Student: What are the two sequences?

Tutor: The target is a DUF4192 family protein from Streptomyces, possibly a single domain of it: MVSSEIILGLQDPQTRDAALSTGEGDDLPYERQLWGNLARRCVPPHTDKAPPLLTLLGWAAWRQGDTTTASHAFTDALDIYPGYTLAGLLLGEIRTECDPASILEVFRDEAARFTASRADLDTL

The starting design is a 67-residue minibinder: SNLSPKEKFRRDARAVLARYRGRILSEKSPKKKRNLAANVRFQFFHLREKYGVPPDPEIEEEFESMI

A model of the two together, with the target as the first chain:
């Protein structure tokens, strides 16, 4: 598997949203390493590909209770692209002390709805 | 369908508001109420991505009236 293929795939919102819904507690350290490593590979001229990876890194860190790393990662994503709405929303919710477990339920419900829609298409 | 992306967004966003209205209005814990509001914001985010539409002032006003 080539890192560039993963990075490019995560530019697709549906792929990125599916990644938000995955991972149990024991998987989170691995996910943090994966997203962090991929984000570091987004060097010029591909720096603009980093925001989804940084957002996934921050999300995984927040789910572990590491709000410091999460805030830095979301801020880094917004420094690269100020219009990256997902990072802005997540950063705002850290600041109001929302429970990430509640947000995870929304992400999982969205992923389930997408899977159901795609299954309908696949049963042609 | 014969609905525009904006009209599809509004239909689905109002369905979200309807699902959360009773829960938000009856919730006495400020922290839990903020969590419910956050859930609405992320659902609106997903709907905007789905339909490719910007934030909708009419829907945002309806949401603000609940919280």
């Amino acid at each position: 598997m080539v890192s560039s293929e993963i990075i490019l795939g995560l530019q697709d919102p549906q792929t990125r949203d599916a990644a938000l819904s995955t991972g149990e507690g024991d998987d989170l350290p691995y996910e943090r390493q994966l997203w962090g490593n991929l984000a570091r590979r987004c060097v010029p001229p591909h720096t603009d590909k980093a925001p989804p990876l940084l957002t996934l890194l921050g999300w995984a860190a927040w789910r572990q209770g590491d709000t410091t790393t999460a805030s830095h990662a979301f801020t880094d994503a917004l420094d690269i692209y100020p219009g990256y709405t997902l990072a802005g929303l997540l950063l705002g919710e850290i600041r109001t002390e929302c429970d990430p477990a509640s947000i995870l339920e929304v992400f999982r419900d969205e992923a389930a709805r997408f899977t159901a829609s795609r299954a309908d298409l696949d049963t042609l | 369908s014969n609905l525009s992306p904006k009209e599809k967004f509004r239909r689905d966003a109002r369905a979200v508001l309807a699902r959360y209205r009773g829960r938000i209005l009856s919730e006495k814990s400020p922290k839990k109420k903020r969590n419910l509001a956050a859930n609405v914001r992320f659902q609106f985010f997903h709907l905007r991505e789905k339909y490719g539409v910007p934030p909708d002032p009419e829907i945002e006003e309806e949401f603000e009236s609940m919280i």

Student: Where do they meet?

Tutor: The binder's second helix lies across a mostly helical site. The target offers a hydrophobic patch of L86, L89, L90, I103, V106 and F107, bordered by polar residues such as R16, D17, E93, S102 and E110. All the structures and binding outcomes here come from a prediction model, not from measurement.

Student: The first round changes the binder's R34 to serine. How does R34S fare?

Tutor: It is level with the start by the score. R34, on the second helix, hydrogen-bonds to the backbone of the target's T96, while serine only grazes T96 and C98. That bond appears dispensable. The start remains the running best.

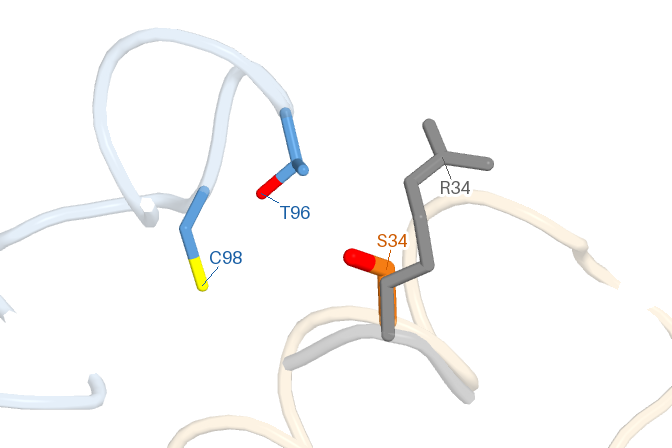
R34S beside target T96 and C98, with the old side chain gray, the new one orange and target residues blue. Here and below, any dashes link polar atoms that lie close in one sampled model; only those that persist from model to model count as bonds in the text.

Student: What about H46N, further along that helix?

Tutor: That is a large predicted loss. Histidine rests against the target's F107 and E110, and asparagine keeps only E110. The binder's A38 picks up a contact with target C98, but losing a ring next to F107 probably matters more.

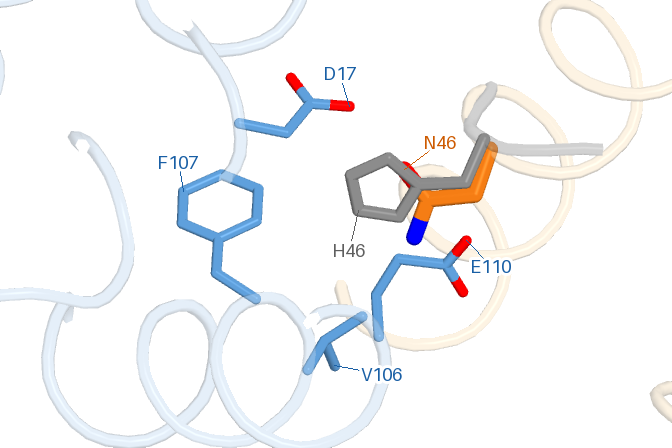
H46N with target D17, V106, F107 and E110.

Student: And F42Q, in the middle of the helix?

Tutor: It is far inferior by the score. F42 sits among the target's L86, L89, L90, E93, I103 and F107. With glutamine, the model cannot place the binder reliably. A polar amide is presumably a poor fit for such oily surroundings.

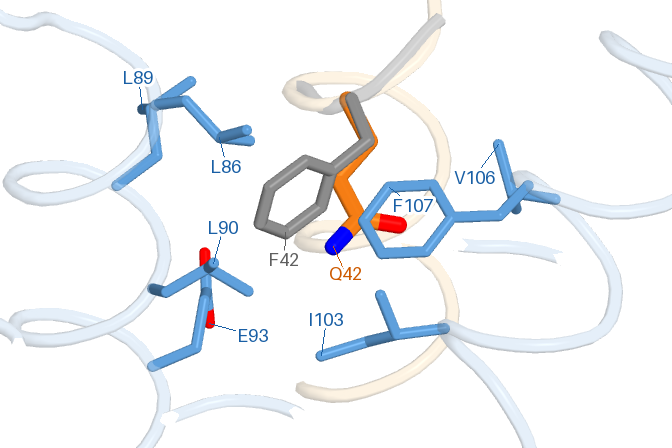
F42Q laid onto the earlier pose, among target L86, L89, L90, I103 and F107.

Student: What does N39W do?

Tutor: It brings a large predicted loss. The binder's N39 hydrogen-bonds to target S102 and leans on V106. The tryptophan variant has no dependable binding arrangement, so I can only infer that its big, rigid ring does not fit against that target helix.

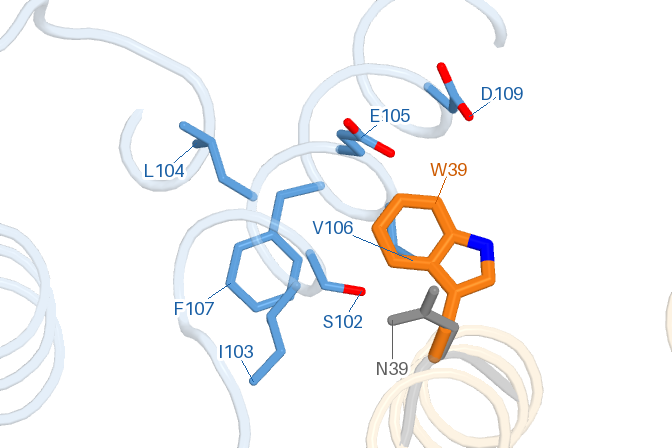
N39W laid onto the earlier pose, near target S102, I103, E105 and V106.

Student: How does H46F compare?

Tutor: It is superior by the score and becomes the running best. Phenylalanine keeps histidine's contacts with the target's F107 and E110 and also reaches D17. A larger, less polar ring plausibly covers F107 better, along with the carbon portions of the acidic side chains nearby.

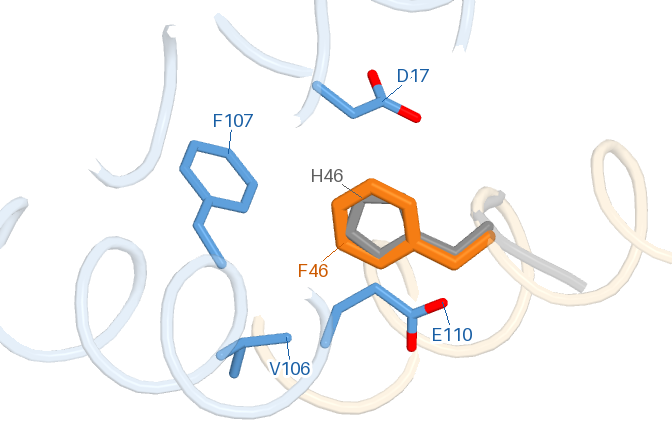
H46F with target D17, V106, F107 and E110.

Student: With F46 in place, what happens with I67Q?

Tutor: The prediction is essentially unchanged, and I67 stays. This is the binder's C-terminal residue, in a loop, and neither side chain makes lasting contact with the target.

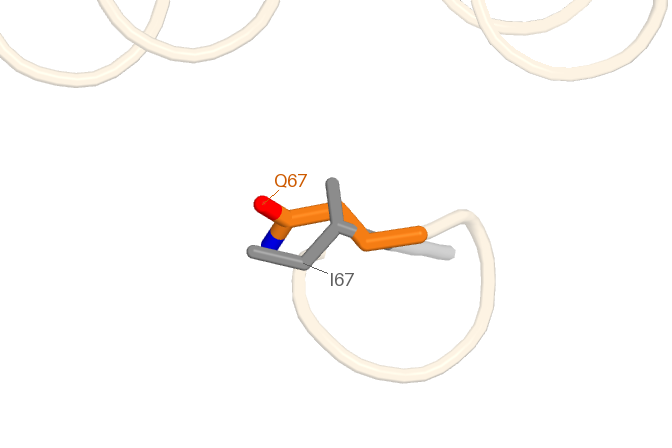
I67Q, with no target residue close enough to be drawn.

Student: What about N39Q?

Tutor: That is a predicted gain, and the running best now carries Q39 and F46. Asparagine bonds to the target's S102 and touches V106. Glutamine packs against both, hydrogen-bonds to the S102 backbone and adds a hydrogen bond to E105. The binder's N35 also settles against S102. The extra methylene probably lets the amide reach partners that asparagine cannot.

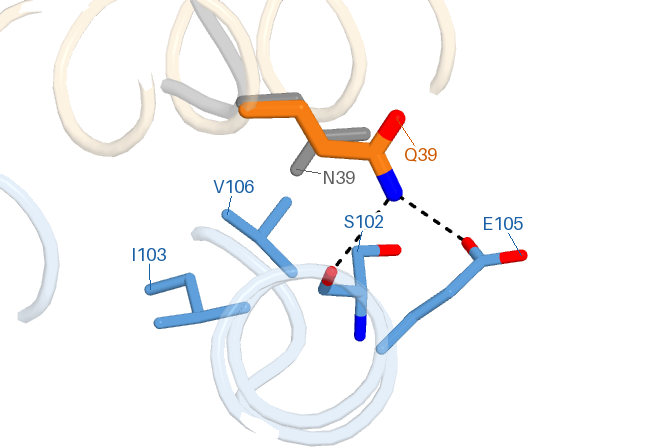
N39Q with target S102, I103, E105 and V106.

Student: How does F45Y do, also on the second helix?

Tutor: It ties with the running best by the score, so F45 stays. Both rings lie on the target's T85, L86 and L89, and tyrosine's hydroxyl adds a hydrogen bond to R16. Such a bond may be worth little when water can satisfy both partners instead.

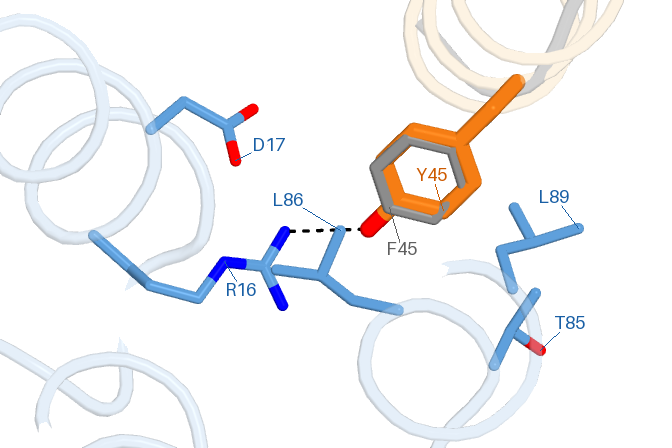
F45Y with target R16, T85, L86 and L89.

Student: And R34Y?

Tutor: There is no real predicted change. In place of arginine's bond to the target's T96 backbone, tyrosine hydrogen-bonds to E93 and T96 and packs against T96 and C98. Meanwhile the binder's A38 loses the C98 contact it has in the running best. The exchange seems to be an even one, and R34 stays.

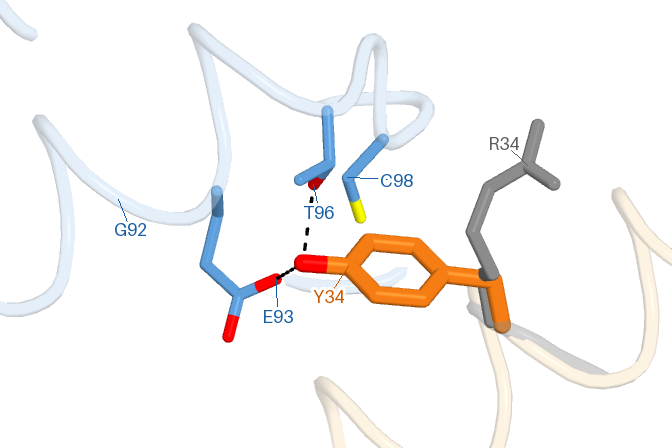
R34Y with target E93, T96 and C98.

Student: What comes of Q39L?

Tutor: It is inferior by the score. Leucine packs against the target's S102, I103 and V106, but cannot make glutamine's hydrogen bonds to S102 and E105. Nearby, the binder's R34 loses its bond to T96, N35 moves from S102 to C98, and A38 leaves C98. Hydrophobic contact alone does not seem to replace the amide.

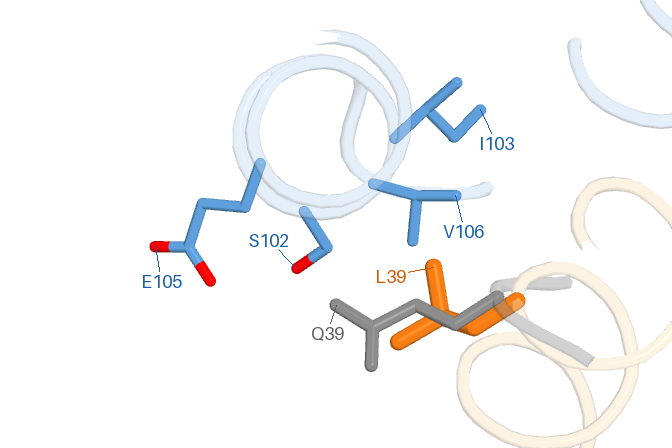
Q39L with target S102, I103, E105 and V106.

Student: What about Q43E, a turn further along?

Tutor: The predicted outcome is a draw, so Q43 is kept. Glutamine only brushes the target's V106, whereas glutamate packs on it and forms a salt bridge with R113. However, the binder's R19 also ends up close to R113, and repulsion between those positive charges may offset the bridge.

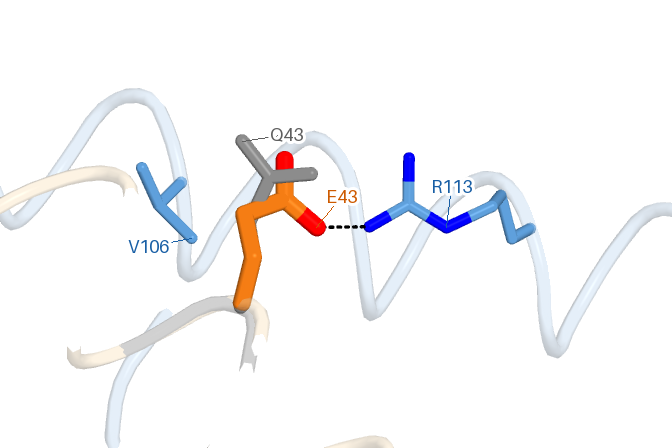
Q43E with target V106 and R113.

Student: How does F46M fare?

Tutor: It is a large predicted loss. In the running best, F46 contacts the target's D17, V106, F107 and E110, while with methionine the model finds no convincing placement. Methionine is hydrophobic too, but flexible. Taken with the asparagine result, this suggests that the position needs a flat aromatic ring.

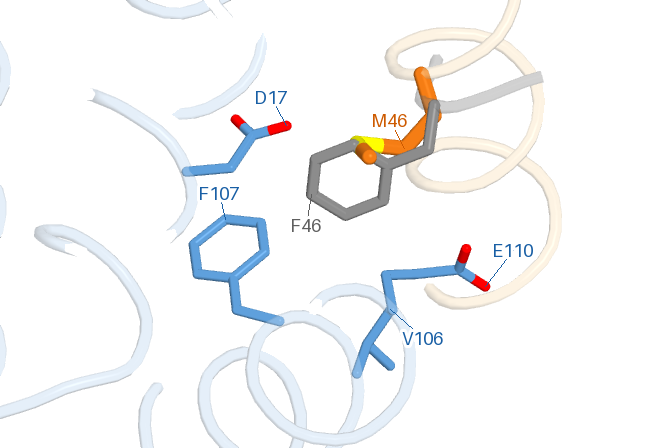
F46M with target D17, V106, F107 and E110.

Student: And A38Y, on the same face of the helix?

Tutor: By the score it is far inferior. Alanine's methyl group tucks against the target's E93 and C98, and with tyrosine the binder's position becomes uncertain. The likely reason is that the helix passes too close to the target here to leave room for a ring.

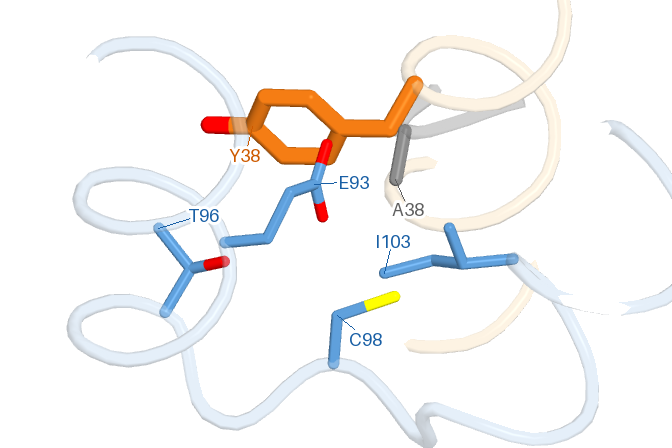
A38Y with target E93, T96, C98 and I103.

Student: What does Q39H do?

Tutor: It gives a predicted loss. Histidine still hydrogen-bonds to the target's S102 and touches V106, but lacks glutamine's bond to E105. Other contacts slip too: the binder's A38 leaves C98, F42 leaves L86 and F46 leaves V106. The stiffer side chain may seat the whole helix less snugly.

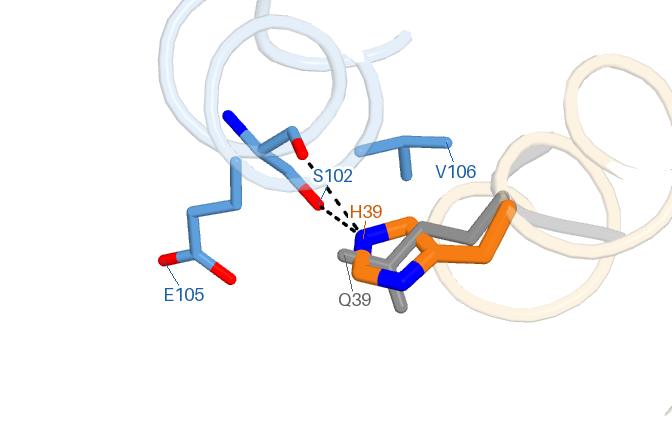
Q39H with target S102, E105 and V106.

Student: How does F42I compare?

Tutor: It comes out about equal by the score, and F42 stays. Isoleucine gives up the ring's contacts with the target's L86, L90 and E93, keeps L89, I103 and F107, and adds V106. The binder's Q43 also packs on V106. Apparently a sizeable hydrophobic side chain can serve here without being aromatic.

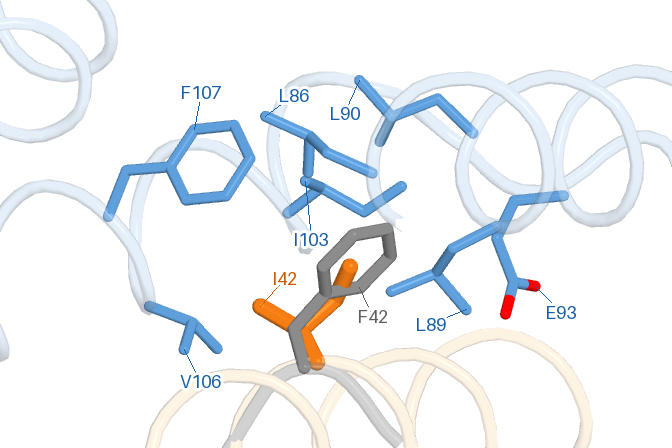
F42I among target L86, L89, L90, I103, V106 and F107.

Student: What about R34H?

Tutor: It is neither a predicted gain nor a loss. Like tyrosine, histidine replaces the bond to the target's T96 backbone with bonds to E93 and T96, and rests on T96 and C98, while the binder's A38 loses C98. R34 is kept, though very different side chains seem acceptable at this edge.

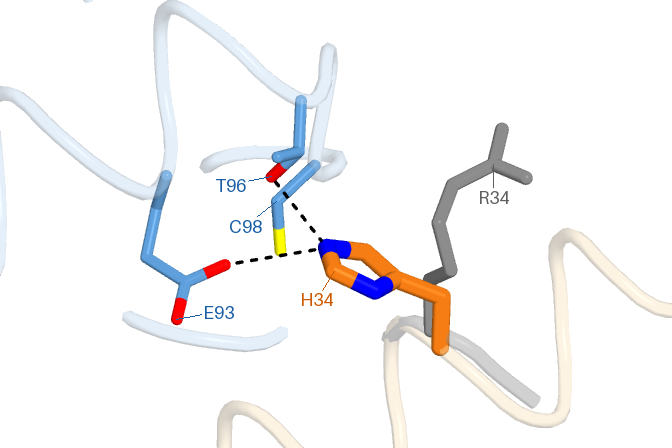
R34H with target E93, T96 and C98.

Student: And F42T?

Tutor: The predicted loss is large. Where phenylalanine fills the target's patch around L89, I103 and F107, threonine yields no trustworthy complex. It branches as isoleucine does, but is smaller and carries a hydroxyl. Together with glutamine, it suggests that this position needs nonpolar bulk.

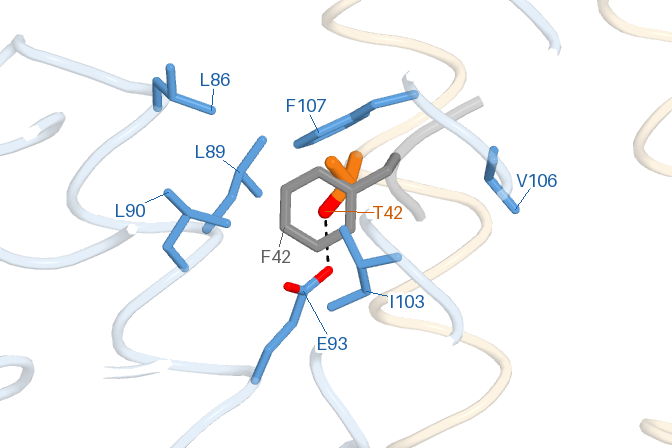
F42T among target L86, L89, L90, I103 and F107.

Student: What happens with Q39S?

Tutor: It is far inferior by the score. Glutamine spans the target's S102, E105 and V106, whereas the serine variant has no reliably modelled position. Serine can hydrogen-bond, but is probably too short to bridge those residues, so polarity alone seems insufficient.

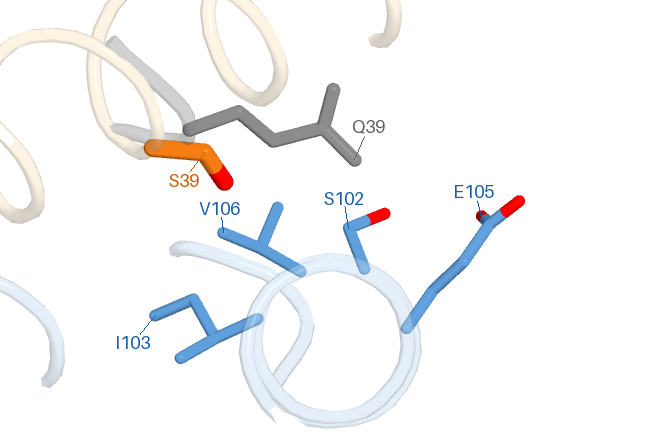
Q39S with target S102, I103, E105 and V106.

Student: How does E49D fare, further down the helix?

Tutor: It is about level by the score, and E49 stays. Glutamate forms a salt bridge with the target's R16 while sitting near the similarly charged D17. The shorter aspartate loses the bridge and remains near D17. The contacts do not explain why this costs so little.

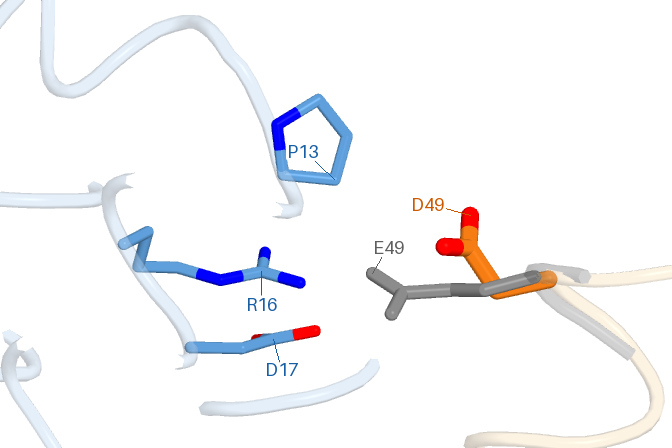
E49D with target P13, R16 and D17.

Student: Which design is best overall?

Tutor: The one carrying H46F and N39Q, each a predicted gain in its own round. It is far superior to the start by the score, and its interface is modelled with confidence. Its sequence is: SNLSPKEKFRRDARAVLARYRGRILSEKSPKKKRNLAAQVRFQFFFLREKYGVPPDPEIEEEFESMI

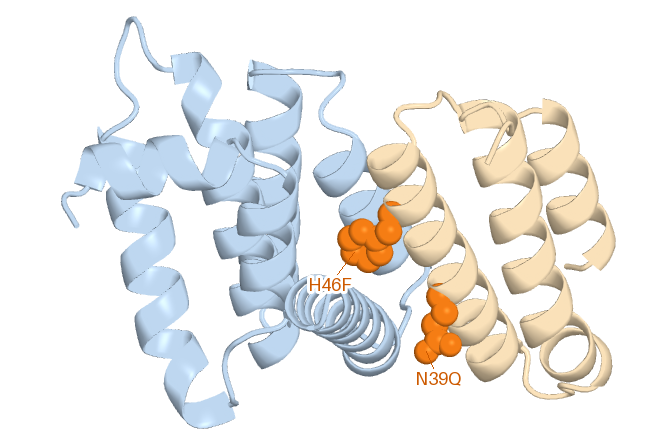
The final complex, with the target pale blue, the binder pale orange and the side chains changed from the start as orange spheres.

Student: So what does this target want from a binder?

Tutor: The predictions favor a helix anchored by binder positions 39, 42 and 46, with a close fit at 38. At 39 they prefer glutamine, whose amide reaches the target's S102 and E105. Asparagine, leucine and histidine do less well, and serine and tryptophan do far worse. At 42 they call for a substantial hydrophobic residue, phenylalanine or isoleucine, against the target's L89, I103 and F107, and disfavor polar ones. At 46 they favor an aromatic ring beside target F107, phenylalanine ahead of histidine, and not asparagine or methionine. At 38, keep alanine and avoid bulk like tyrosine's.

Binder position 45 accepts phenylalanine or tyrosine over the target's T85, L86 and L89. The binder's N35 bonds to the backbone of target D99, and its R41 pairs with target E93, but neither is varied, so their worth is unknown. Binder positions 34, 43 and 49 tolerate the changes tried, and extra hydrogen bonds or salt bridges around that rim bring no predicted gain.